Biochemist: The target is a DUF4476 domain-containing protein from Chitinophaga: MKKVVSIVPMLLLACTLSFAQDAKGLSFYGHYVTAQSMIKSAMKYSDPEKIALFLNEANRATMNAKAMFNTVKKKLTTKEANDMDLALDFLLNWSNKEYFEDQDVMKAVLWFNLNDTKQQKTIAKLLK

The starting minibinder is: TIRDPLLRELAFAERLLARLAADEDEDEDEDEEDEEEDPETIYDEVRAAQKNPPADKAERREVKRYARIMIRSIKKFL

A model of the two together, with the target as the first chain:
């Protein structure tokens, strides 16, 4: 047990240090996808307690994504960075219960689909 | 909560496509990138066309493209 703990973690640590840039992009992506997923889940339920639970998780994930994005946005053009900042602001608004309840569902579905298509290319750049 | 409204929107968009289908061009709609399309514009144009279908061939083709985007978006979400 002791020897396995010493050798394997050290080798894994060395590998992970070489991925530091990729780790920031991957972390952003994870938070971004979580935020979207939680808002989409909230849209599918009618139970107010479940909706609130999903929106709280979406809010937390969005704030984490925004913080992580600031560490990686320099990889992007100004337009790409601005578009992602707008998308993150929309996710933050959508994670607010009062805002969420006031939205037209079809406009929301269009926004998520079209924004997801646009941001796939941006996210791919960040995962490079 | 949202399933019934989305099914209604899907049905409306599919009916609009059917009404405009008299065009029957080979619109072989390619997977055009819709990255720069504004969701508000798509929504508003399809709603307007449902009330007052365009007669112009080019406008009908564009409305059909918007309606397909809406249908695809709803189906992905459901």
């Amino acid at each position: 047990m002791k020897k396995v703990v010493s050798i394997v973690p050290m080798l894994l640590l060395a590998c992970t240090l070489s991925f530091a840039q990729d780790a920031k992009g991957l972390s952003f992506y994870g938070h971004y996808v979580t935020a979207q997923s939680m808002i989409k889940s909230a849209m599918k339920y009618s139970d107010p307690e479940k909706i609130a639970l999903f929106l709280n998780e979406a809010n937390r994930a969005t704030m984490n994504a925004k913080a992580m994005f600031n560490t990686v946005k320099k990889k992007l053009t100004t337009k790409e960075a601005n578009d992602m900042d707008l998308a993150l602001d929309f996710l933050l608004n959508w994670s607010n219960k009062e805002y969420f309840e006031d939205q037209d569902v079809m406009k929301a579905v269009l926004w998520f689909n079209l924004n997801d298509t646009k941001q796939q290319k941006t996210i791919a750049k960040l995962l490079k | 909560t949202i399933r019934d409204p989305l099914l209604r929107e899907l049905a409306f968009a599919e009916r609009l496509l059917a009404r405009l289908a008299a065009d029957e061009d080979e619109d072989e709609d390619e997977d055009e990138e819709d990255e720069e399309e504004d969701p508000e514009t798509i929504y508003d144009e399809v709603r307007a066309a449902q009330k007052n279908p365009p007669a112009d061939k080019a406008e009908r083709r564009e409305v059909k493209r918007y309606a397909r985007i809406m249908i695809r978006s709803i189906k992905k979400f459901l």

Structural biologist: Every structure and effect here is computed, from comparisons of predicted interfaces, rather than measured.

Biochemist: Explain what proline in place of Ile2 and leucine in place of Glu37, both in binder loops, do to binding.

Structural biologist: They enhance predicted binding, and this variant becomes the reference. Pro2 stays against target Met43 but trades Val105 for Lys44, while Leu37, like the glutamate, only grazes target Leu114. Binder Leu6 and Ser73 gain contacts with target Met106 and Val109, respectively. Nonpolar packing may improve, but neither replacement can take the credit alone.

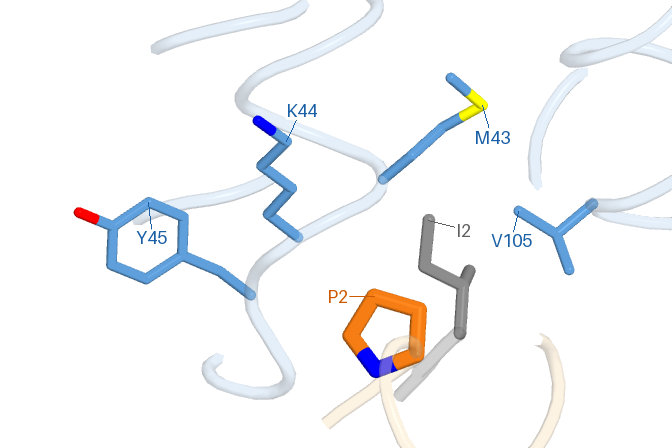
Proline in place of Ile2 near target Met43, Lys44 and Val105, with the old side chain gray, the new orange and target residues blue. Only one of the repeated predictions is pictured each time, with dashes for its possible hydrogen bonds; the description keeps to bonds found in a majority of the models.

Biochemist: Does aspartate in place of loop residue Glu36 make the binder stick better?

Structural biologist: Yes, modelled binding improves, so we carry it forward. Glutamate forms a salt bridge with target Lys118, whereas aspartate pairs with both Lys118 and Lys79. The shorter side chain seems to place its negative charge within reach of both.

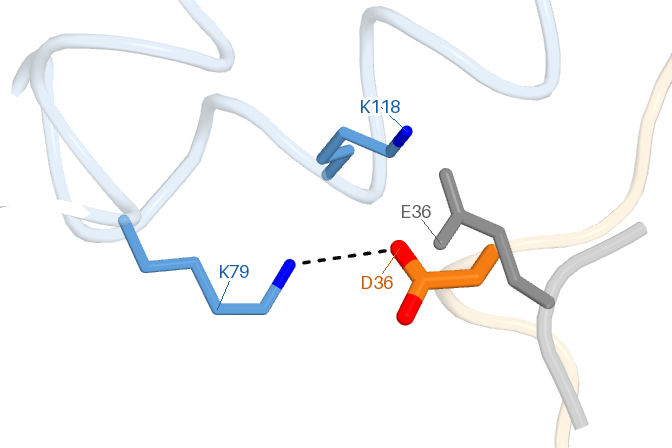
Aspartate in place of Glu36, with target Lys79 and Lys118.

Biochemist: Is binding preserved with histidine in place of Glu9 in helix 1 and alanine in place of Pro39 in helix 2?

Structural biologist: Preserved and improved in the prediction, making this the reference. His9 still rests on target Met106. Ala39 keeps target Trp111 and exchanges Leu114 for Leu110. Elsewhere, binder Pro5 and Arg8 engage target Asp102, and binder Tyr43 reaches target Gln103. Removing an acid near the target's aspartates may help, though the replacements are not separated.

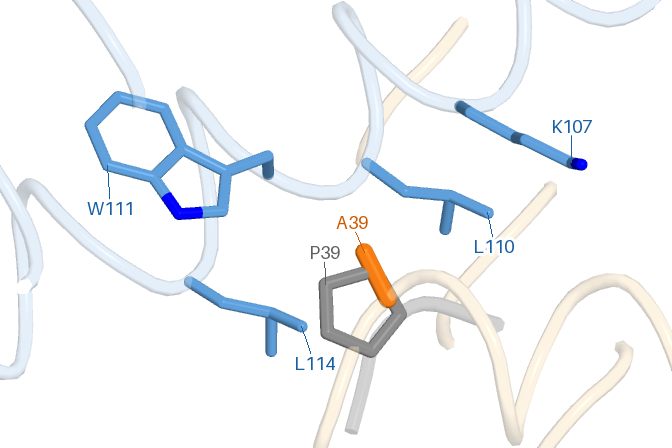
Alanine in place of Pro39, with target Leu110, Trp111 and Leu114.

Biochemist: Do lysine in place of Arg8 in helix 1 and phenylalanine in place of loop residue Asp38 give better affinity than the reference?

Structural biologist: No, far poorer predicted affinity, so both are dropped. Lys8 preserves the salt bridge to target Asp102, and Phe38 merely brushes target Leu114, as aspartate does. Binder Lys76 loses its salt bridge to target Asp116, but the local contacts hardly explain so large a drop.

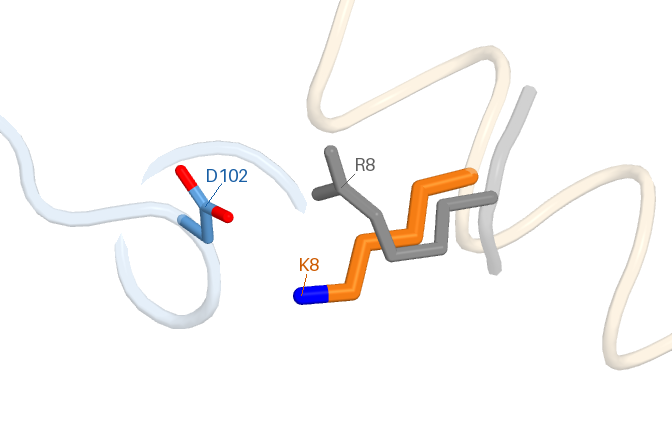
Lysine in place of Arg8, with target Asp102.

Biochemist: What do lysine in place of loop residue Glu35 and threonine in place of Ala39 do?

Structural biologist: They leave computed binding about unchanged, and the reference stands. Position 35 loses its backbone hydrogen bond to target Lys118. Thr39 keeps target Leu110 and swaps Trp111 for Lys107. Both positions appear to have some latitude, unless the effects cancel.

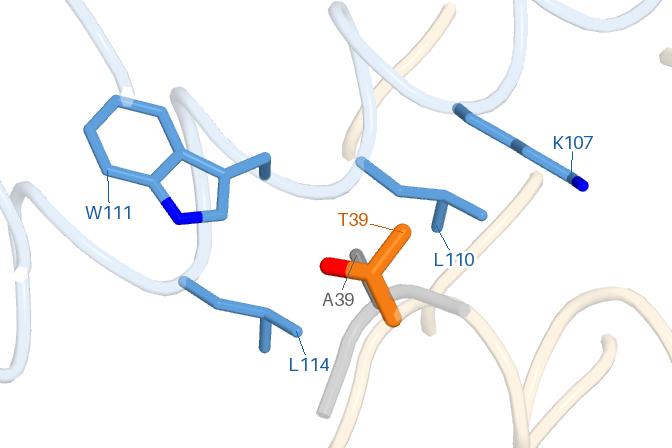
Threonine in place of Ala39, with target Lys107, Leu110 and Trp111.

Biochemist: Does the binder stick better with aspartate in place of Glu35 and histidine in place of Ile42 in helix 2?

Structural biologist: No, predicted binding is much worse, and we keep neither. Asp35 retains the backbone bond to target Lys118. Ile42 lies against target Leu110 and Leu114, but histidine scarcely reaches Leu110. The binder also loses Leu6's contact with target Met106 and Lys76's salt bridge. A polar ring plausibly suits those leucines poorly, although it is not tested alone.

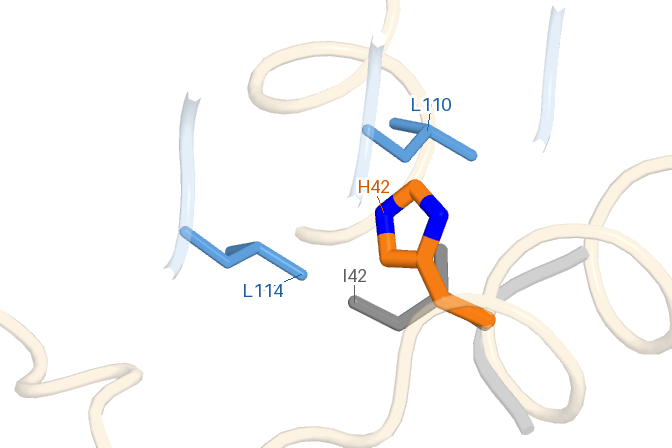
Histidine in place of Ile42, with target Leu110 and Leu114.

Biochemist: Is binding preserved with tryptophan in place of Glu35 and leucine in place of Ser73 in helix 3?

Structural biologist: No, it is expected to fall sharply, so the reference stays. The binder cannot be placed reliably, leaving the new contacts unknown. In the reference, Ser73 nestles against target Val109, Leu110 and Asn113, hydrogen bonding to the asparagine. Leucine cannot make that side-chain bond and may crowd the site, but tryptophan could also contribute.

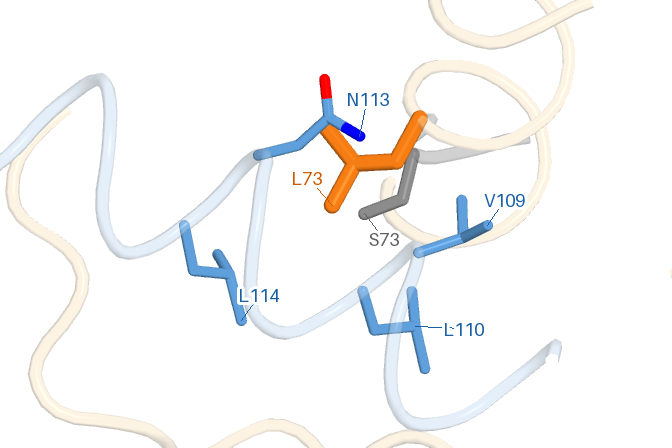
Leucine in place of Ser73, with target Val109, Leu110 and Asn113.

Biochemist: Does isoleucine in place of loop residue Asp34 give better affinity?

Structural biologist: No, about equal predicted affinity, and it is not adopted. Isoleucine settles against target Leu114, which aspartate only skims. The pairing is chemically sensible, but an extra contact from this loop apparently adds little.

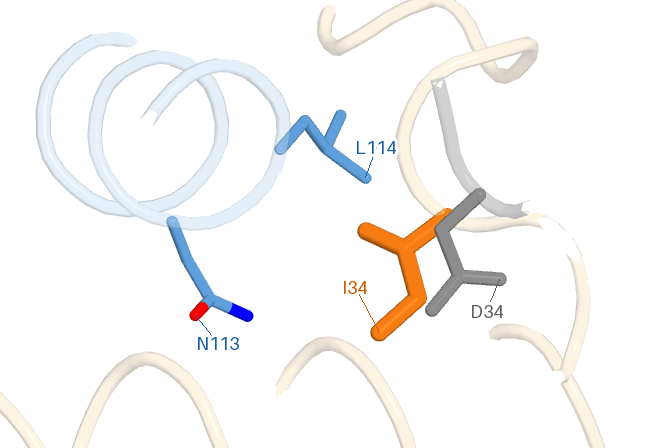
Isoleucine in place of Asp34 near target Asn113 and Leu114, with the old binder laid onto the new pose.

Biochemist: Explain the effect of serine in place of Thr1, aspartate in place of both Phe12 and Thr41, and arginine in place of Gln50.

Structural biologist: Together they enhance modelled binding and give us a new reference. Ser1 loses threonine's faint contact with target Lys44. Position 12 in helix 1 and positions 41 and 50 in helix 2 have no lasting target contact before or after, so the benefit looks indirect. Binder His9 and Tyr43 gain hydrogen bonds to target Asp104, Pro2 moves from target Met43 to Tyr45, and Pro5 and Arg8 release target Asp102.

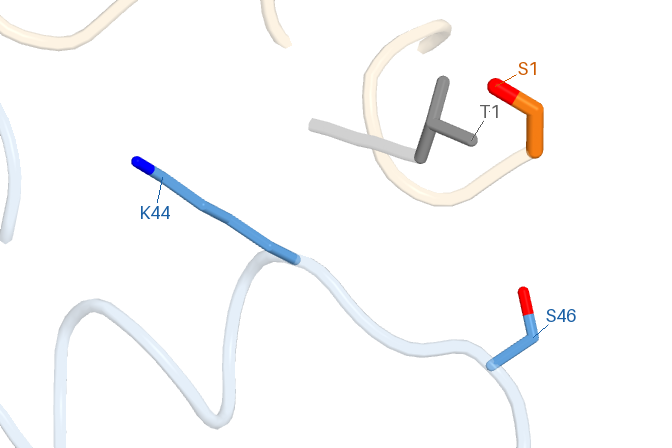
Serine in place of Thr1, with target Lys44 and Ser46.

Biochemist: Does it stick better with glutamine in place of Leu6, threonine in place of Glu40, glutamate in place of Tyr43 and histidine in place of Lys76?

Structural biologist: No, computed binding is far worse, so all are discarded. In helix 1, Gln6 leaves target Val105, Met106 and Val109 for Met43. In helix 2, Thr40 loses the salt bridge to target Lys107, while Glu43 keeps only target Met106, losing Asp104 and Lys107. In helix 3, His76 gives up target Asn113 and Asp116 for a backbone bond to Lys40. Packing and charge pairing suffer together, so the blame cannot be divided.

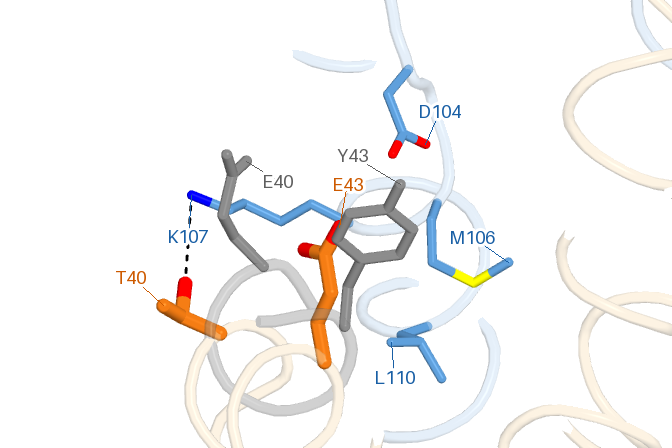
Glutamate in place of Tyr43 and threonine in place of Glu40, with target Asp104, Met106 and Lys107.

Biochemist: Is binding preserved with lysine in place of Met70 in helix 3?

Structural biologist: No, the prediction is reduced binding, and methionine stays. Lysine still lies on target Met106 and Leu110, but it brings a charge to a greasy surface, which probably costs it. Binder His9 also loses its hydrogen bond to target Asp104.

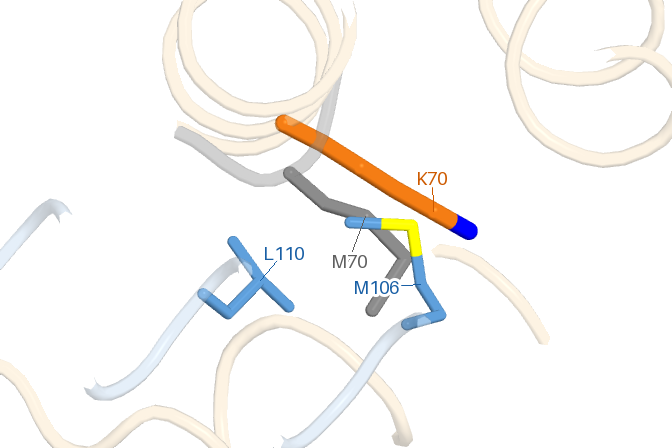
Lysine in place of Met70, with target Met106 and Leu110.

Biochemist: Do proline in place of Leu6 and tyrosine in place of Ile42 give better affinity?

Structural biologist: No, much poorer predicted affinity, so the reference holds. The binder shifts, with Pro6 keeping target Val105 but trading Met106 and Val109 for Met43 and Phe100. Tyr42 finds no stable partner. Proline may disturb helix 1, and tyrosine may fit the target's leucines badly.

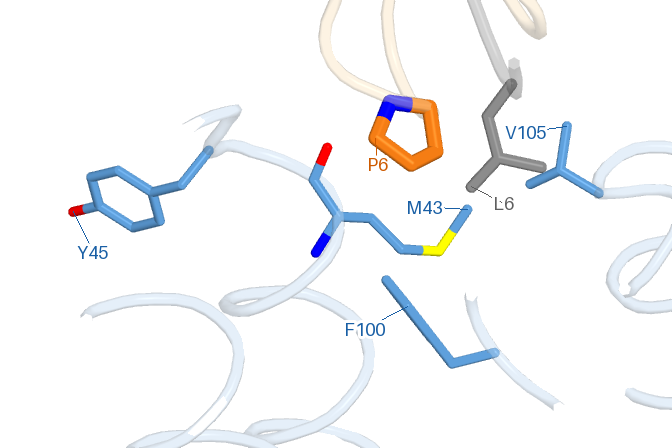
Proline in place of Leu6 near target Met43, Phe100 and Val105, with the old binder laid onto the new pose.

Biochemist: What do methionine in place of His9 and methionine in place of Phe77 in helix 3 do?

Structural biologist: They severely impair modelled binding and are left behind. Met9 keeps target Met106 but cannot replace the hydrogen bond to Asp104. Phe77 spans target Lys40, Met43, Lys44 and Val109, whereas methionine reaches only Val109. The pose moves, and binder Tyr43 also loses target Asp104. The broad ring may be an anchor, though both replacements remove contacts.

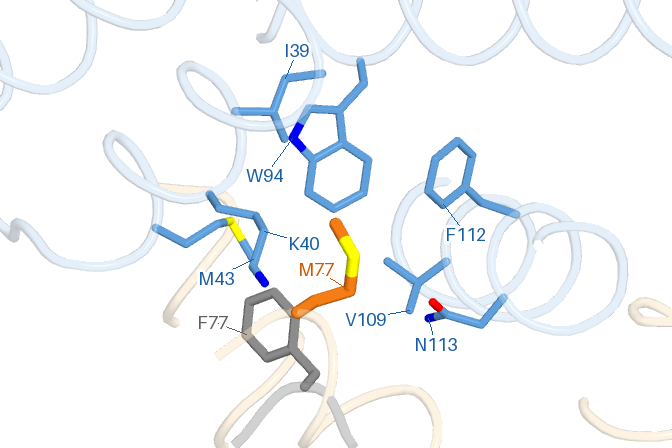
Methionine in place of Phe77, with target Lys40, Met43 and Val109.

Biochemist: Does proline in place of Lys57 in helix 3 make it stick better?

Structural biologist: No, predicted binding stays roughly where it is, so we keep lysine. Neither residue makes sustained contact with the target, which likely explains the indifference.

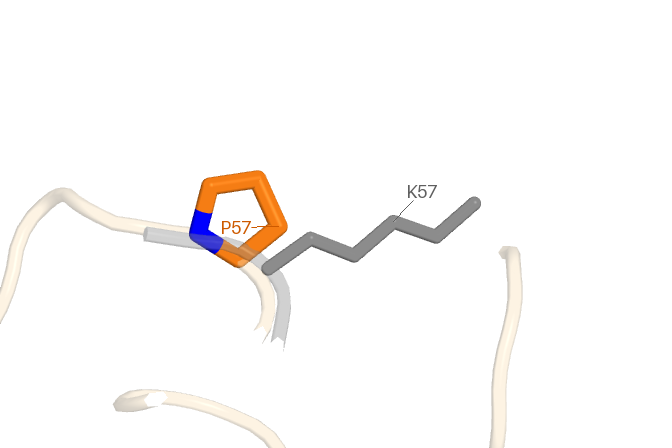
Proline in place of Lys57, with no target residue close enough to draw.

Biochemist: Is binding preserved with phenylalanine in place of Tyr43?

Structural biologist: Yes, essentially preserved in the model, though the reference keeps tyrosine. Phenylalanine loses the hydrogen bond to target Asp104 but still covers Asp104, Met106 and Lys107. That suggests the ring matters more than the hydroxyl.

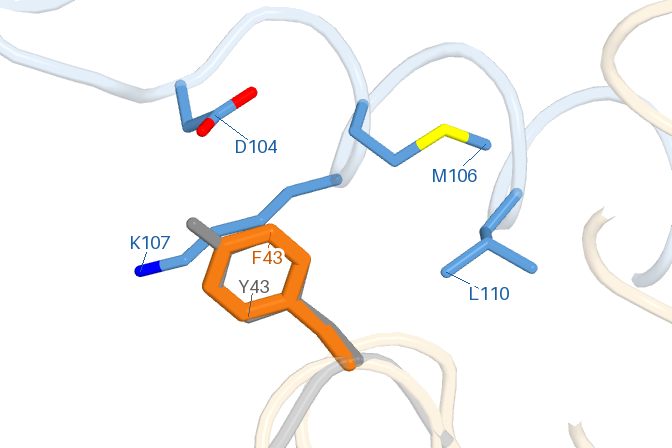
Phenylalanine in place of Tyr43, with target Asp104, Met106 and Lys107.

Biochemist: Is affinity better with glutamate in place of Leu37, alanine in place of Glu40, and methionine in place of both Ile42 and Lys76?

Structural biologist: No, computed affinity is poorer, and none is kept. Leu37 by now rests on target Leu114, and glutamate loosens that contact. Met42 retains both target leucines. Ala40 loses the salt bridge to target Lys107, and Met76 loses the one to Asp116 plus the hydrogen bond to Asn113. Those losses may outweigh binder Glu33's new contacts with target Asn113 and Leu114.

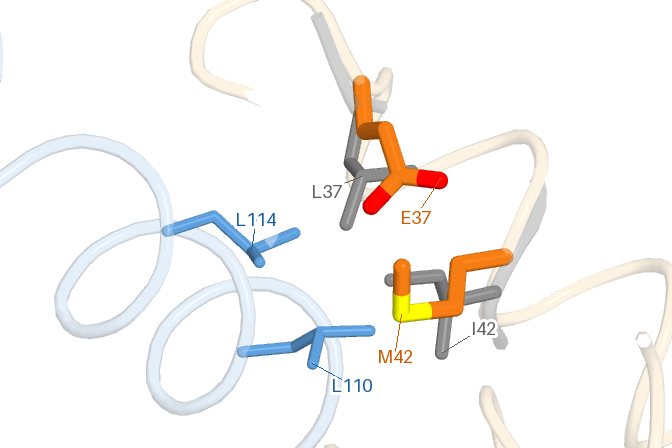
Methionine in place of Ile42 and glutamate in place of Leu37, with target Leu110 and Leu114.

Biochemist: Explain the effect of tyrosine in place of each of Leu37, Asp38 and Ser73, with valine in place of Phe77.

Structural biologist: They greatly impair predicted binding, so the reference is unchanged. Both loop tyrosines only glance off target Leu114. Tyr73 trades target Val109 for Leu114 and loses the hydrogen bond to Asn113. Val77 gives up target Lys40 and Lys44, and binder Lys76 loses its salt bridge. Helix 3 may need a small residue at 73 and a large one at 77.

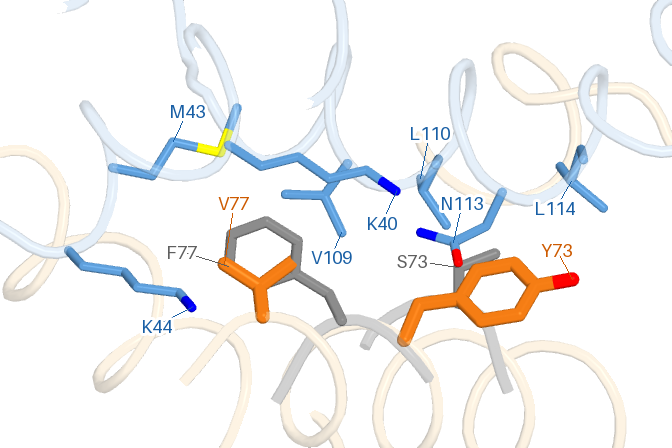
Tyrosine in place of Ser73 and valine in place of Phe77, with target Lys40, Lys44, Val109 and Asn113.

Biochemist: Does glutamate in place of Asp36 make it stick better?

Structural biologist: No, expected binding is about the same, and aspartate stays. Glutamate keeps the salt bridge to target Lys79 but loses Lys118. Aspartate's earlier advantage therefore seems to depend on the surrounding design, and the second bridge is not clearly needed.

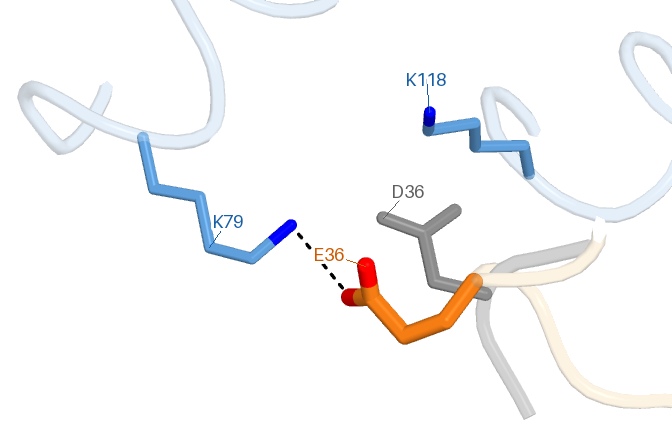
Glutamate in place of Asp36, with target Lys79 and Lys118.

Biochemist: Which design comes out best overall?

Structural biologist: The one carrying Ser1, Pro2, His9, Asp12, Asp36, Leu37, Ala39, Asp41 and Arg50. It is predicted to bind far better than the start, with a confidently modelled interface.

Its sequence is: SPRDPLLRHLADAERLLARLAADEDEDEDEDEEDEDLDAEDIYDEVRAARKNPPADKAERREVKRYARIMIRSIKKFL

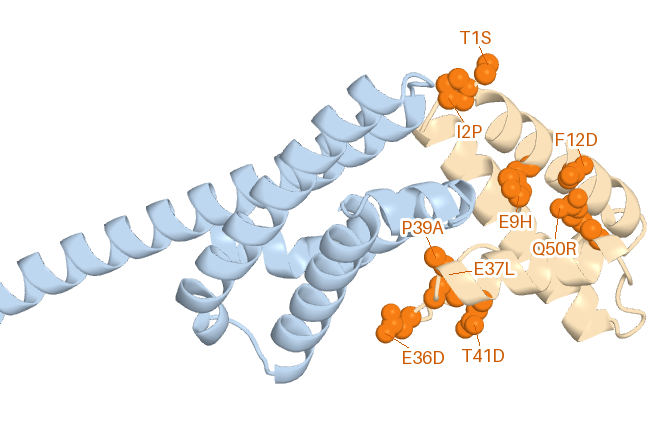
The final complex, with the target pale blue, the binder pale orange and side chains that differ from the start as orange spheres.

Biochemist: What does this target want from a binder?

Structural biologist: The predictions favor nonpolar cover for target Val105, Met106, Val109, Leu110 and Leu114, supplied by binder Leu6, Ile42, Met70 and Ile74. They favor aromatic rings at binder positions 43 and 77, and a small hydrogen-bonding residue at 73, facing target Asn113. Around that core, they favor binder acids at 36 and 40 for the target's lysines, His9 for target Asp104 and Lys76 for target Asp116.

They disfavor a charge at binder position 70. They also argue against glutamine or proline at 6, rings at 42, bulk at 73 and smaller side chains at 77, though those warnings come from combined replacements and are less certain.